Interviewer: A tyrosine sits in a loop beside the strands of this site. What protein does it belong to?

Designer: A MalK-like OB fold domain-containing protein from Clostridia, possibly just one domain of it. Every structure here, and every gain or loss in binding, is a computed estimate rather than a measurement.

Interviewer: The target reads: MAGFIGSPQMNFFDGELEKKDGKYQLKVGEATVVLGGKAQELLAGKGVGERKVTVGIRPEHIAFAAAPGTDTVSSKVDVSEMMGSEVYLHVNAVGRDVVLRIPTTDLPAEHRAGIPYGTEINFAFRPELIHLFDPETEKNLMY

The starting minibinder, our initial baseline, reads: QNHLVFDPGSDEAMREFAREFARELGVDRLGDRYRRILEEYDREMERVRGDPERQRQVRVKYMKAFVRLKREAEQ

Backbone model:
Amino acid sequence: MAGFIGSPQMNFFDGELEKKDGKYQLKVGEATVVLGGKAQELLAGKGVGERKVTVGIRPEHIAFAAAPGTDTVSSKVDVSEMMGSEVYLHVNAVGRDVVLRIPTTDLPAEHRAGIPYGTEINFAFRPELIHLFDPETEKNLMY
Amino acid sequence: QNHLVFDPGSDEAMREFAREFARELGVDRLGDRYRRILEEYDREMERVRGDPERQRQVRVKYMKAFVRLKREAEQ
Repeated sequence: MAGFIGSPQMNFFDGELEKKDGKYQLKVGEATVVLGGKAQELLAGKGVGERKVTVGIRPEHIAFAAAPGTDTVSSKVDVSEMMGSEVYLHVNAVGRDVVLRIPTTDLPAEHRAGIPYGTEINFAFRPELIHLFDPETEKNLMY
Repeated sequence: QNHLVFDPGSDEAMREFAREFARELGVDRLGDRYRRILEEYDREMERVRGDPERQRQVRVKYMKAFVRLKREAEQ
């Protein structure tokens, strides 16, 4: 299940880890995401400061967003794979190829047969499912 | 505008996309890169003959290759 021809793998983004009012938050593109409670505990326990990070998230842990918000990223659709109960969206976002695995029922009705090439959509990260890595060593910053 | 929704489970969808792409930008502007992408696509599809899941993955790969070429040609 690994590699380009296999099933979708984890998406990676460049990001910046910040601290605001004692809480860690993540900047990825235009999105600001307050990290989940476990990430807060693990990063604080290791004394991780503000820094550049590589952000990882699996396609199924990204949510479709009906409208832009403070925690959303904008993207343009390249390819829609119609998988029945799910749609795999291949998008360009934050200068990267990104794969989203979205339940068909989470899409607006007009998009449930697929989303046309060039359509702009927004997505959000599930904060509890974000992975953070050192961009140079690729080591996990929380575990 | 561009209303195409690609179903990578179909060779016809792949070739329709490639034909529309060639018409939009003209073969001369695309040069050898368009032809090379199609030749690689054909070779890879032959290698995965009889494997529908891998064929679909190959179609996604090459649809994305054309999308990238289109972006480069438009810049």

How do they meet?

Designer: The binder's N-terminal loop and third helix lie against the target's Tyr117 loop and strands bearing Val79, His90 and the acidic Asp78, Glu81 and Asp97.

Interviewer: Take the binder swaps Val5Ala and Lys64Glu. Val5 rests on target Gly114 and Pro116, while Lys64 lies against His90 and forms a salt bridge with Asp97. Would you expect them to help engagement?

Designer: No, they should hinder it greatly, and no reliable pose emerges. Glutamate probably repels Asp97, and alanine offers less packing surface, but their effects can't be separated.

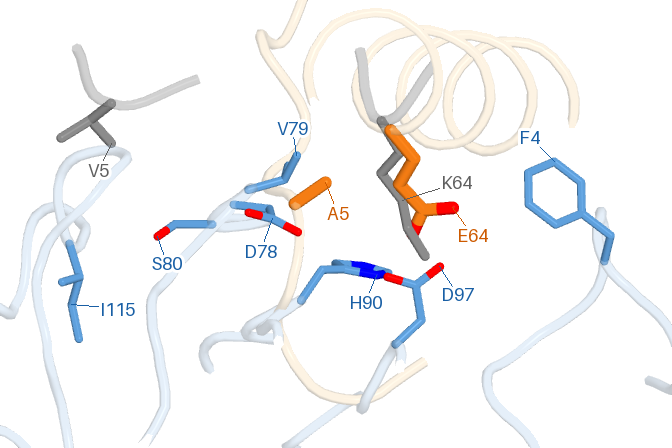
Val5Ala and Lys64Glu overlaid on the earlier pose near target His90, Asp97 and Ile115, with old side chains gray, new ones orange and target residues blue. Here and below, any dashes link polar atoms that lie close in one sampled model; the description keeps to bonds found in a majority of the models.

Interviewer: Leu4 makes a backbone hydrogen bond with target Tyr117, and Arg56 pairs with Glu81 and touches Met83. Is the Leu4Ile, Arg56Glu variant predicted to bind more tightly?

Designer: No, less tightly, and its placement is uncertain. Facing Glu81 with another negative charge is a plausible cause, though isoleucine may contribute.

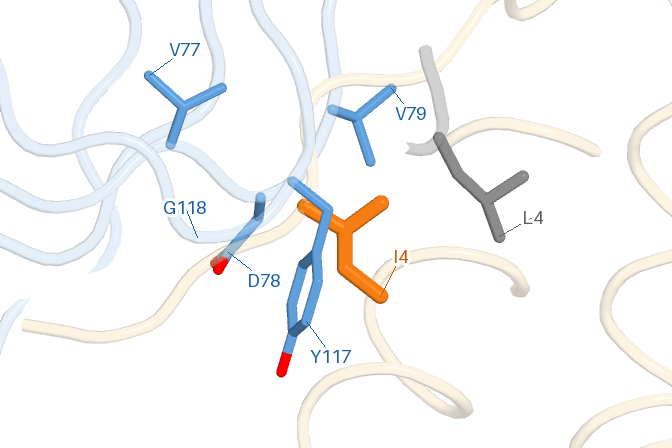
Leu4Ile overlaid on the earlier pose near target Asp78, Val79 and Tyr117.

Interviewer: Asp7 has no lasting target contact, and Met63 sits on target Val79. Do Asp7Asn and Met63Leu represent a predicted improvement?

Designer: Yes, and this becomes the baseline. Leu63 still covers Val79, and Asn7 makes no stable contact. The pose shifts: binder Leu4, Val5 and Pro8 let go of Tyr117, Pro116 and Glu81 respectively, while Phe6 gains a backbone hydrogen bond to Met82 and Leu25 reaches Tyr117. Leucine may fit the hydrophobic spot better, or losing a negative charge may suit this acidic site.

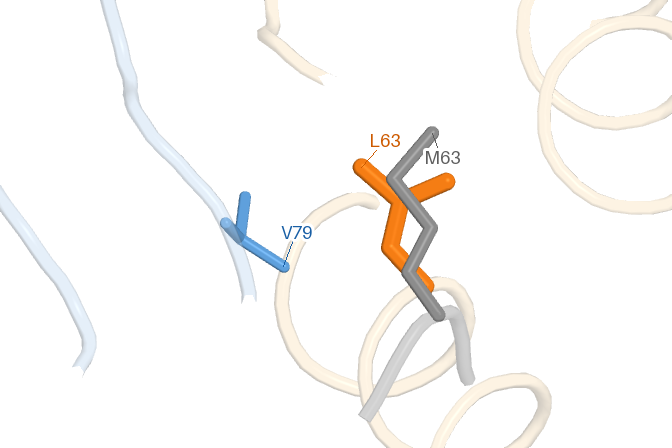
Met63Leu beside target Val79.

Interviewer: Besides that bond, Phe6 now touches target Met83, and Lys70, on the third helix, lies against Tyr117. Should Phe6Ile with Lys70Trp help?

Designer: No, it should hinder engagement. In a shifted pose, Ile6 contacts Val79 and Tyr117 and bonds to Ser80's backbone, while Trp70 packs against and hydrogen-bonds to Tyr117. Binder Leu25 loses that tyrosine, so the new contacts may come at the cost of a better arrangement.

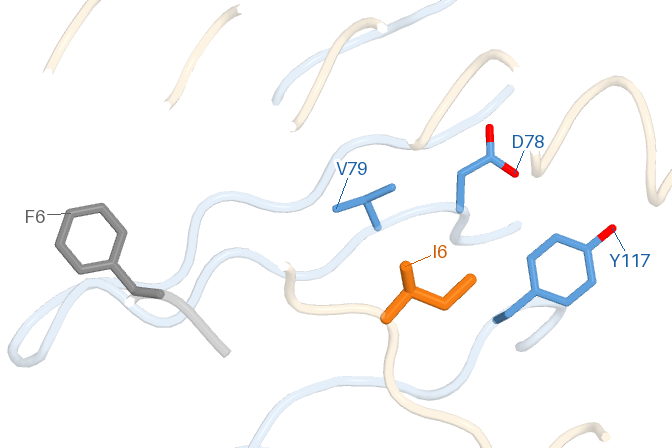
Phe6Ile near target Asp78, Val79 and Tyr117, with the old binder overlaid on the new pose.

Interviewer: Neither Arg29, in a loop, nor Arg36, in the second helix, steadily touches the target. Do Arg29Lys and Arg36Ala tighten modelled binding?

Designer: No, they loosen it. Neither replacement engages the target, yet the pose moves and Leu25 leaves Tyr117. Any effect is presumably indirect.

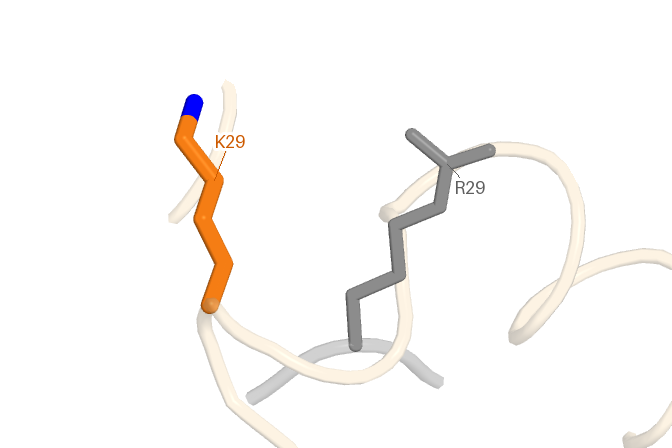
Arg29Lys, with the old binder overlaid on the new pose and no target residue close enough to draw.

Interviewer: On the third helix, Val67 nestles against target Asp78 and Tyr117, and Arg71 forms a salt bridge with Asp78. Are Val67Tyr and Arg71Gln a computed improvement?

Designer: No, a large regression, without a dependable pose. Tyrosine may be too bulky there, and glutamine lacks the charge to pair with Asp78.

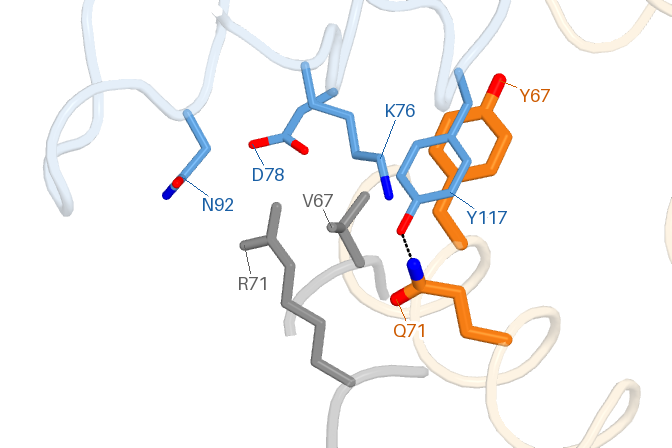
Val67Tyr and Arg71Gln near target Lys76, Asp78, Asn92 and Tyr117.

Interviewer: In the baseline, Leu4 makes backbone bonds with target Ser80 and Met82 and touches Glu81. Gly50, in a loop, has no regular contact. Would you expect Leu4Val and Gly50Asp to help?

Designer: No, they should hurt badly. Val4 moves to Tyr117 and binder Val5 meets Met82, but the Phe6 bond to Met82 and the Leu25 contact with Tyr117 disappear. Asp50 stays unengaged. The N-terminal loop seems to slip along the strand, though aspartate could also strain a loop that needs glycine's flexibility.

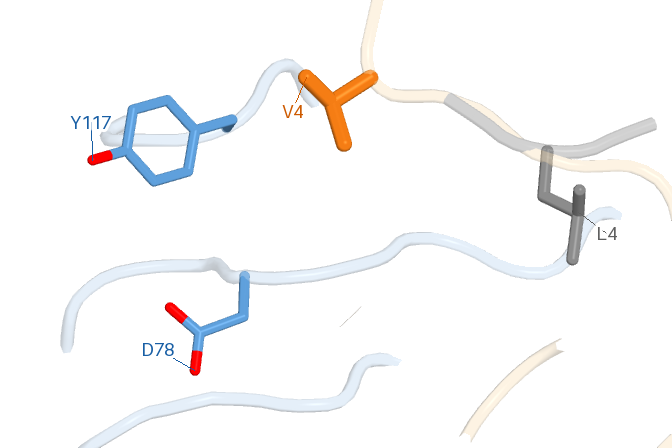
Leu4Val near target Asp78 and Tyr117, with the old binder overlaid on the new pose.

Interviewer: Asn2 only grazes target Ile115, Pro116 and Tyr117, and Arg56 still meets Glu81 and Met83. Is Asn2Tyr with Arg56Pro predicted to bind more tightly?

Designer: No, far less tightly, with no trustworthy pose. Proline removes the charge facing Glu81 and may distort the helix. The tyrosine's share is unknown.

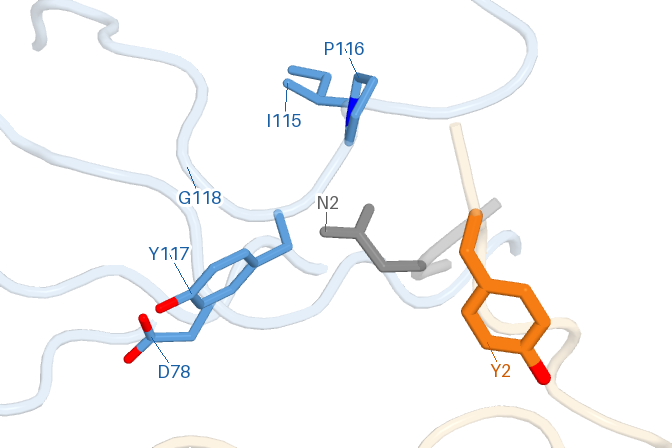
Asn2Tyr near target Ile115, Pro116 and Tyr117.

Interviewer: Phe6 holds target Met82 and Met83, while Phe21, in the first helix, brushes Asp78 and Val79. Do Phe6Leu and Phe21Gln improve predicted binding?

Designer: No, it falls sharply. Leu6 lies on Val79 and Glu81 with a backbone bond to Ser80, Gln21 loses touch, and binder Arg68 takes over Asp97 from Lys64. Removing both rings may loosen the packing that organizes this face.

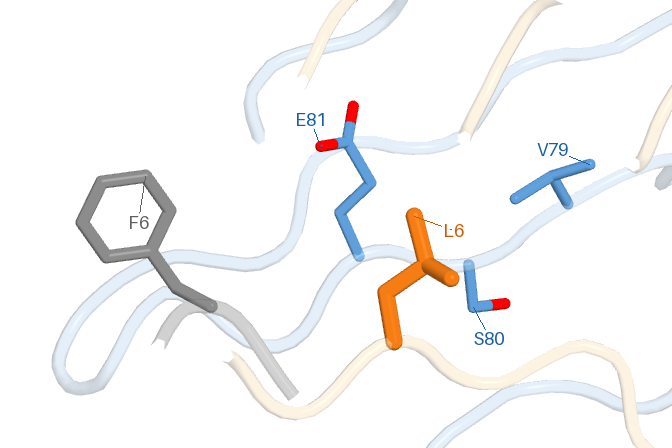
Phe6Leu near target Val79, Ser80 and Glu81, with the old binder overlaid on the new pose.

Interviewer: Gln57 and Lys61, on the third helix, have no persistent target contacts in the baseline. Should Gln57Asp and Lys61Met aid engagement?

Designer: No, they should hinder it considerably. Neither new residue engages. Binder Pro8 regains Glu81, but Phe6 loses its Met82 bond and Leu25 loses Tyr117. A more negative helix may suit the acidic site poorly.

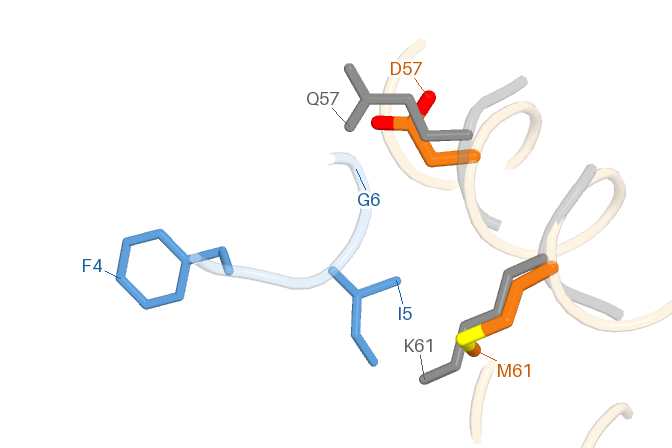
Gln57Asp and Lys61Met near target Phe4, Ile5 and Gly6.

Interviewer: Arg36Ala returns, with Tyr62Glu on the third helix. Neither old residue reliably touches the target. Is modelled binding tighter?

Designer: Yes, much tighter, and both swaps join the baseline. Neither makes a steady contact, but in the binder's loop Val5 gains Met82, Phe6 gains Glu81 and Pro8 gains Met83. Perhaps the loop settles better indirectly. Arg36Ala also appeared in a weaker variant, but neither swap is tested alone, so credit stays with the pair.

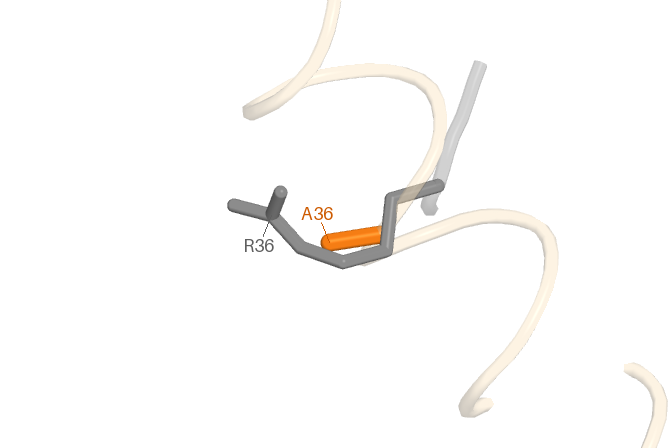
Arg36Ala, with no target residue close enough to draw.

Interviewer: Phe6 now makes backbone bonds with target Ser80 and Met82 and rests on Glu81. Val67 still meets Asp78 and Tyr117. Are Phe6Tyr and Val67Ile a predicted improvement?

Designer: No, a regression. Both keep those contacts, but binder Lys70 loses Tyr117. The slightly larger side chains may disturb a close fit.

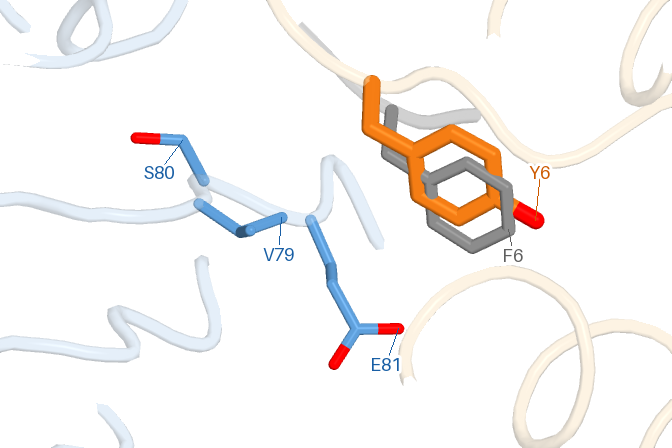
Phe6Tyr beside target Val79, Ser80 and Glu81.

Interviewer: From the same baseline, would you expect Phe6Tyr to help alongside Gln57Leu, at a position without steady contact?

Designer: No, that should hinder too. Tyr6 merely skims target Met82, Leu57 stays unengaged, and binder Val5 loses Ser80, although Lys64 adds packing against Asp97. Both Tyr6 variants fall short, which suggests, without proving, that the hydroxyl is unwelcome.

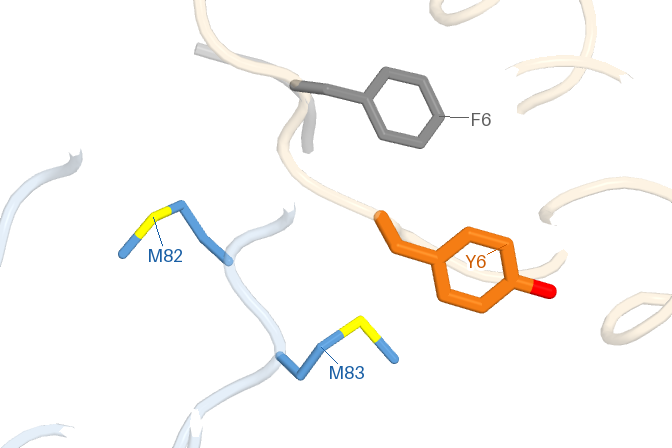
Phe6Tyr near target Met82 and Met83, with the old binder overlaid on the new pose.

Interviewer: Asn2 lightly touches target Pro116 and Tyr117, and Lys70 lies against Tyr117. Do Asn2Ser and Lys70Glu give tighter computed binding?

Designer: No, weaker. Ser2 keeps the same faint contacts, while Glu70 hardly reaches Tyr117. Lysine's long hydrocarbon stem probably covers the ring better.

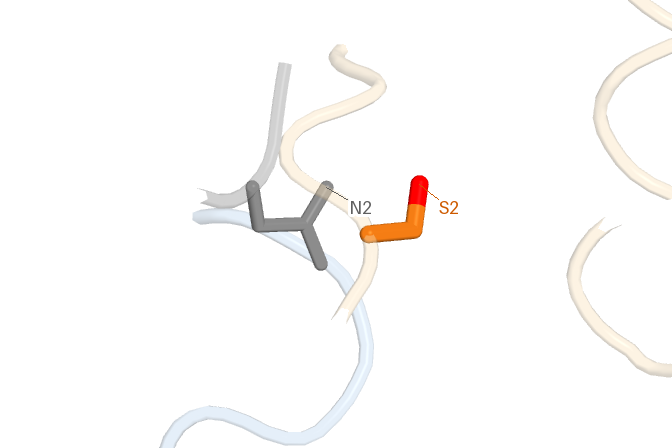
Asn2Ser, with the old binder overlaid on the new pose and no target residue close enough to draw.

Interviewer: With Lys70 on target Tyr117 and Arg71 paired to Asp78, do Lys70Tyr and Arg71Tyr improve the prediction?

Designer: No, it is far worse, and the pose is unresolved. As with Arg71Gln, Asp78 loses its charged partner, a likely common cause.

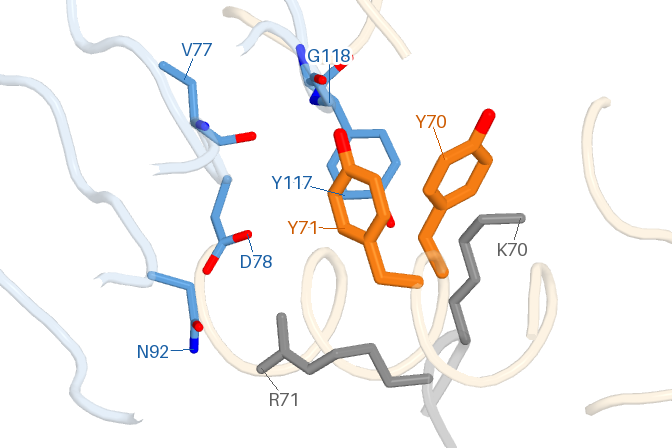
Lys70Tyr and Arg71Tyr overlaid on the earlier pose near target Asp78, Asn92 and Tyr117.

Interviewer: Arg56 meets target Glu81 and Met83, and Val67 meets Asp78 and Tyr117. Should Arg56Trp with Val67Ala help?

Designer: No, it should hinder greatly. Trp56 packs against and hydrogen-bonds to Glu81, and Ala67 keeps its neighbours, but the pose shifts. Binder Val5 and Phe6 lose Ser80, and Phe6 leaves Glu81. A neutral hydrogen bond may not replace the salt bridge, and alanine fills less space.

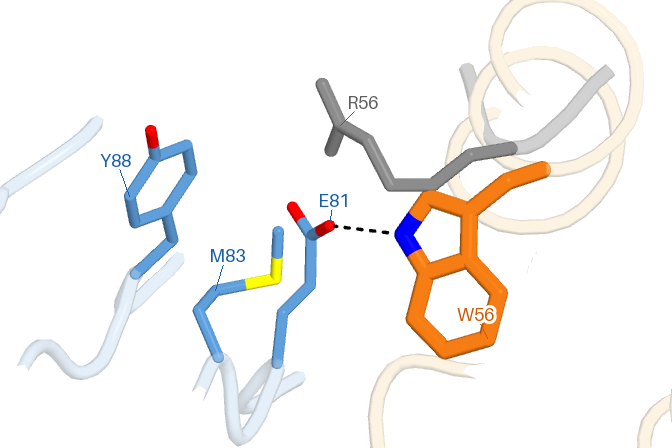
Arg56Trp beside target Glu81, Met83 and Tyr88.

Interviewer: Which design comes out best?

Designer: The one carrying Asp7Asn, Arg36Ala, Tyr62Glu and Met63Leu, predicted to bind far better than the start, with a confidently modelled interface. It reads: QNHLVFNPGSDEAMREFAREFARELGVDRLGDRYRAILEEYDREMERVRGDPERQRQVRVKELKAFVRLKREAEQ

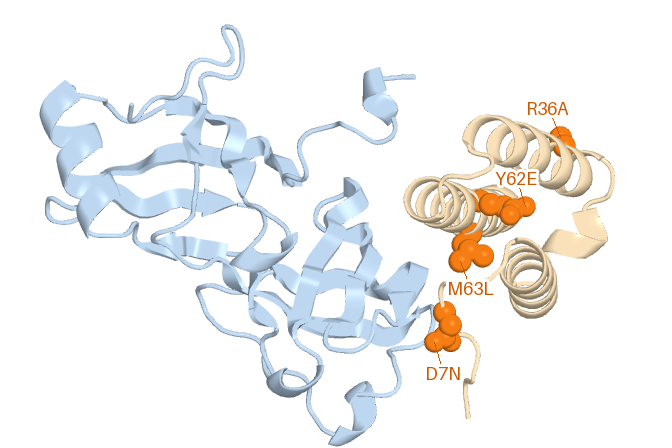
The final complex, with the target pale blue, the binder pale orange and side chains that differ from the start as orange spheres.

Interviewer: What does this target want from a binder?

Designer: The predictions favor positive side chains facing its acids: Arg56 for Glu81, Lys64 for Asp97 and Arg71 for Asp78. Between them go modest hydrophobic residues: Val60 against Glu81 and His90, Leu63 on Val79, and Val67 against Asp78 and Tyr117. Binder Leu25 and Lys70 also cover Tyr117. In the binder's loop, they favor phenylalanine at position 6, with its backbone bonded to target Ser80 and Met82, while Val5 and Asn7 pack against Met82 and Pro8 against Met83.

They disfavor removing or reversing those positive charges, resizing Val67, replacing Phe6 and putting aromatic rings at positions 70 and 71. Since the swaps come in pairs, each single preference remains an inference, and even positions away from the interface can change the modelled fit.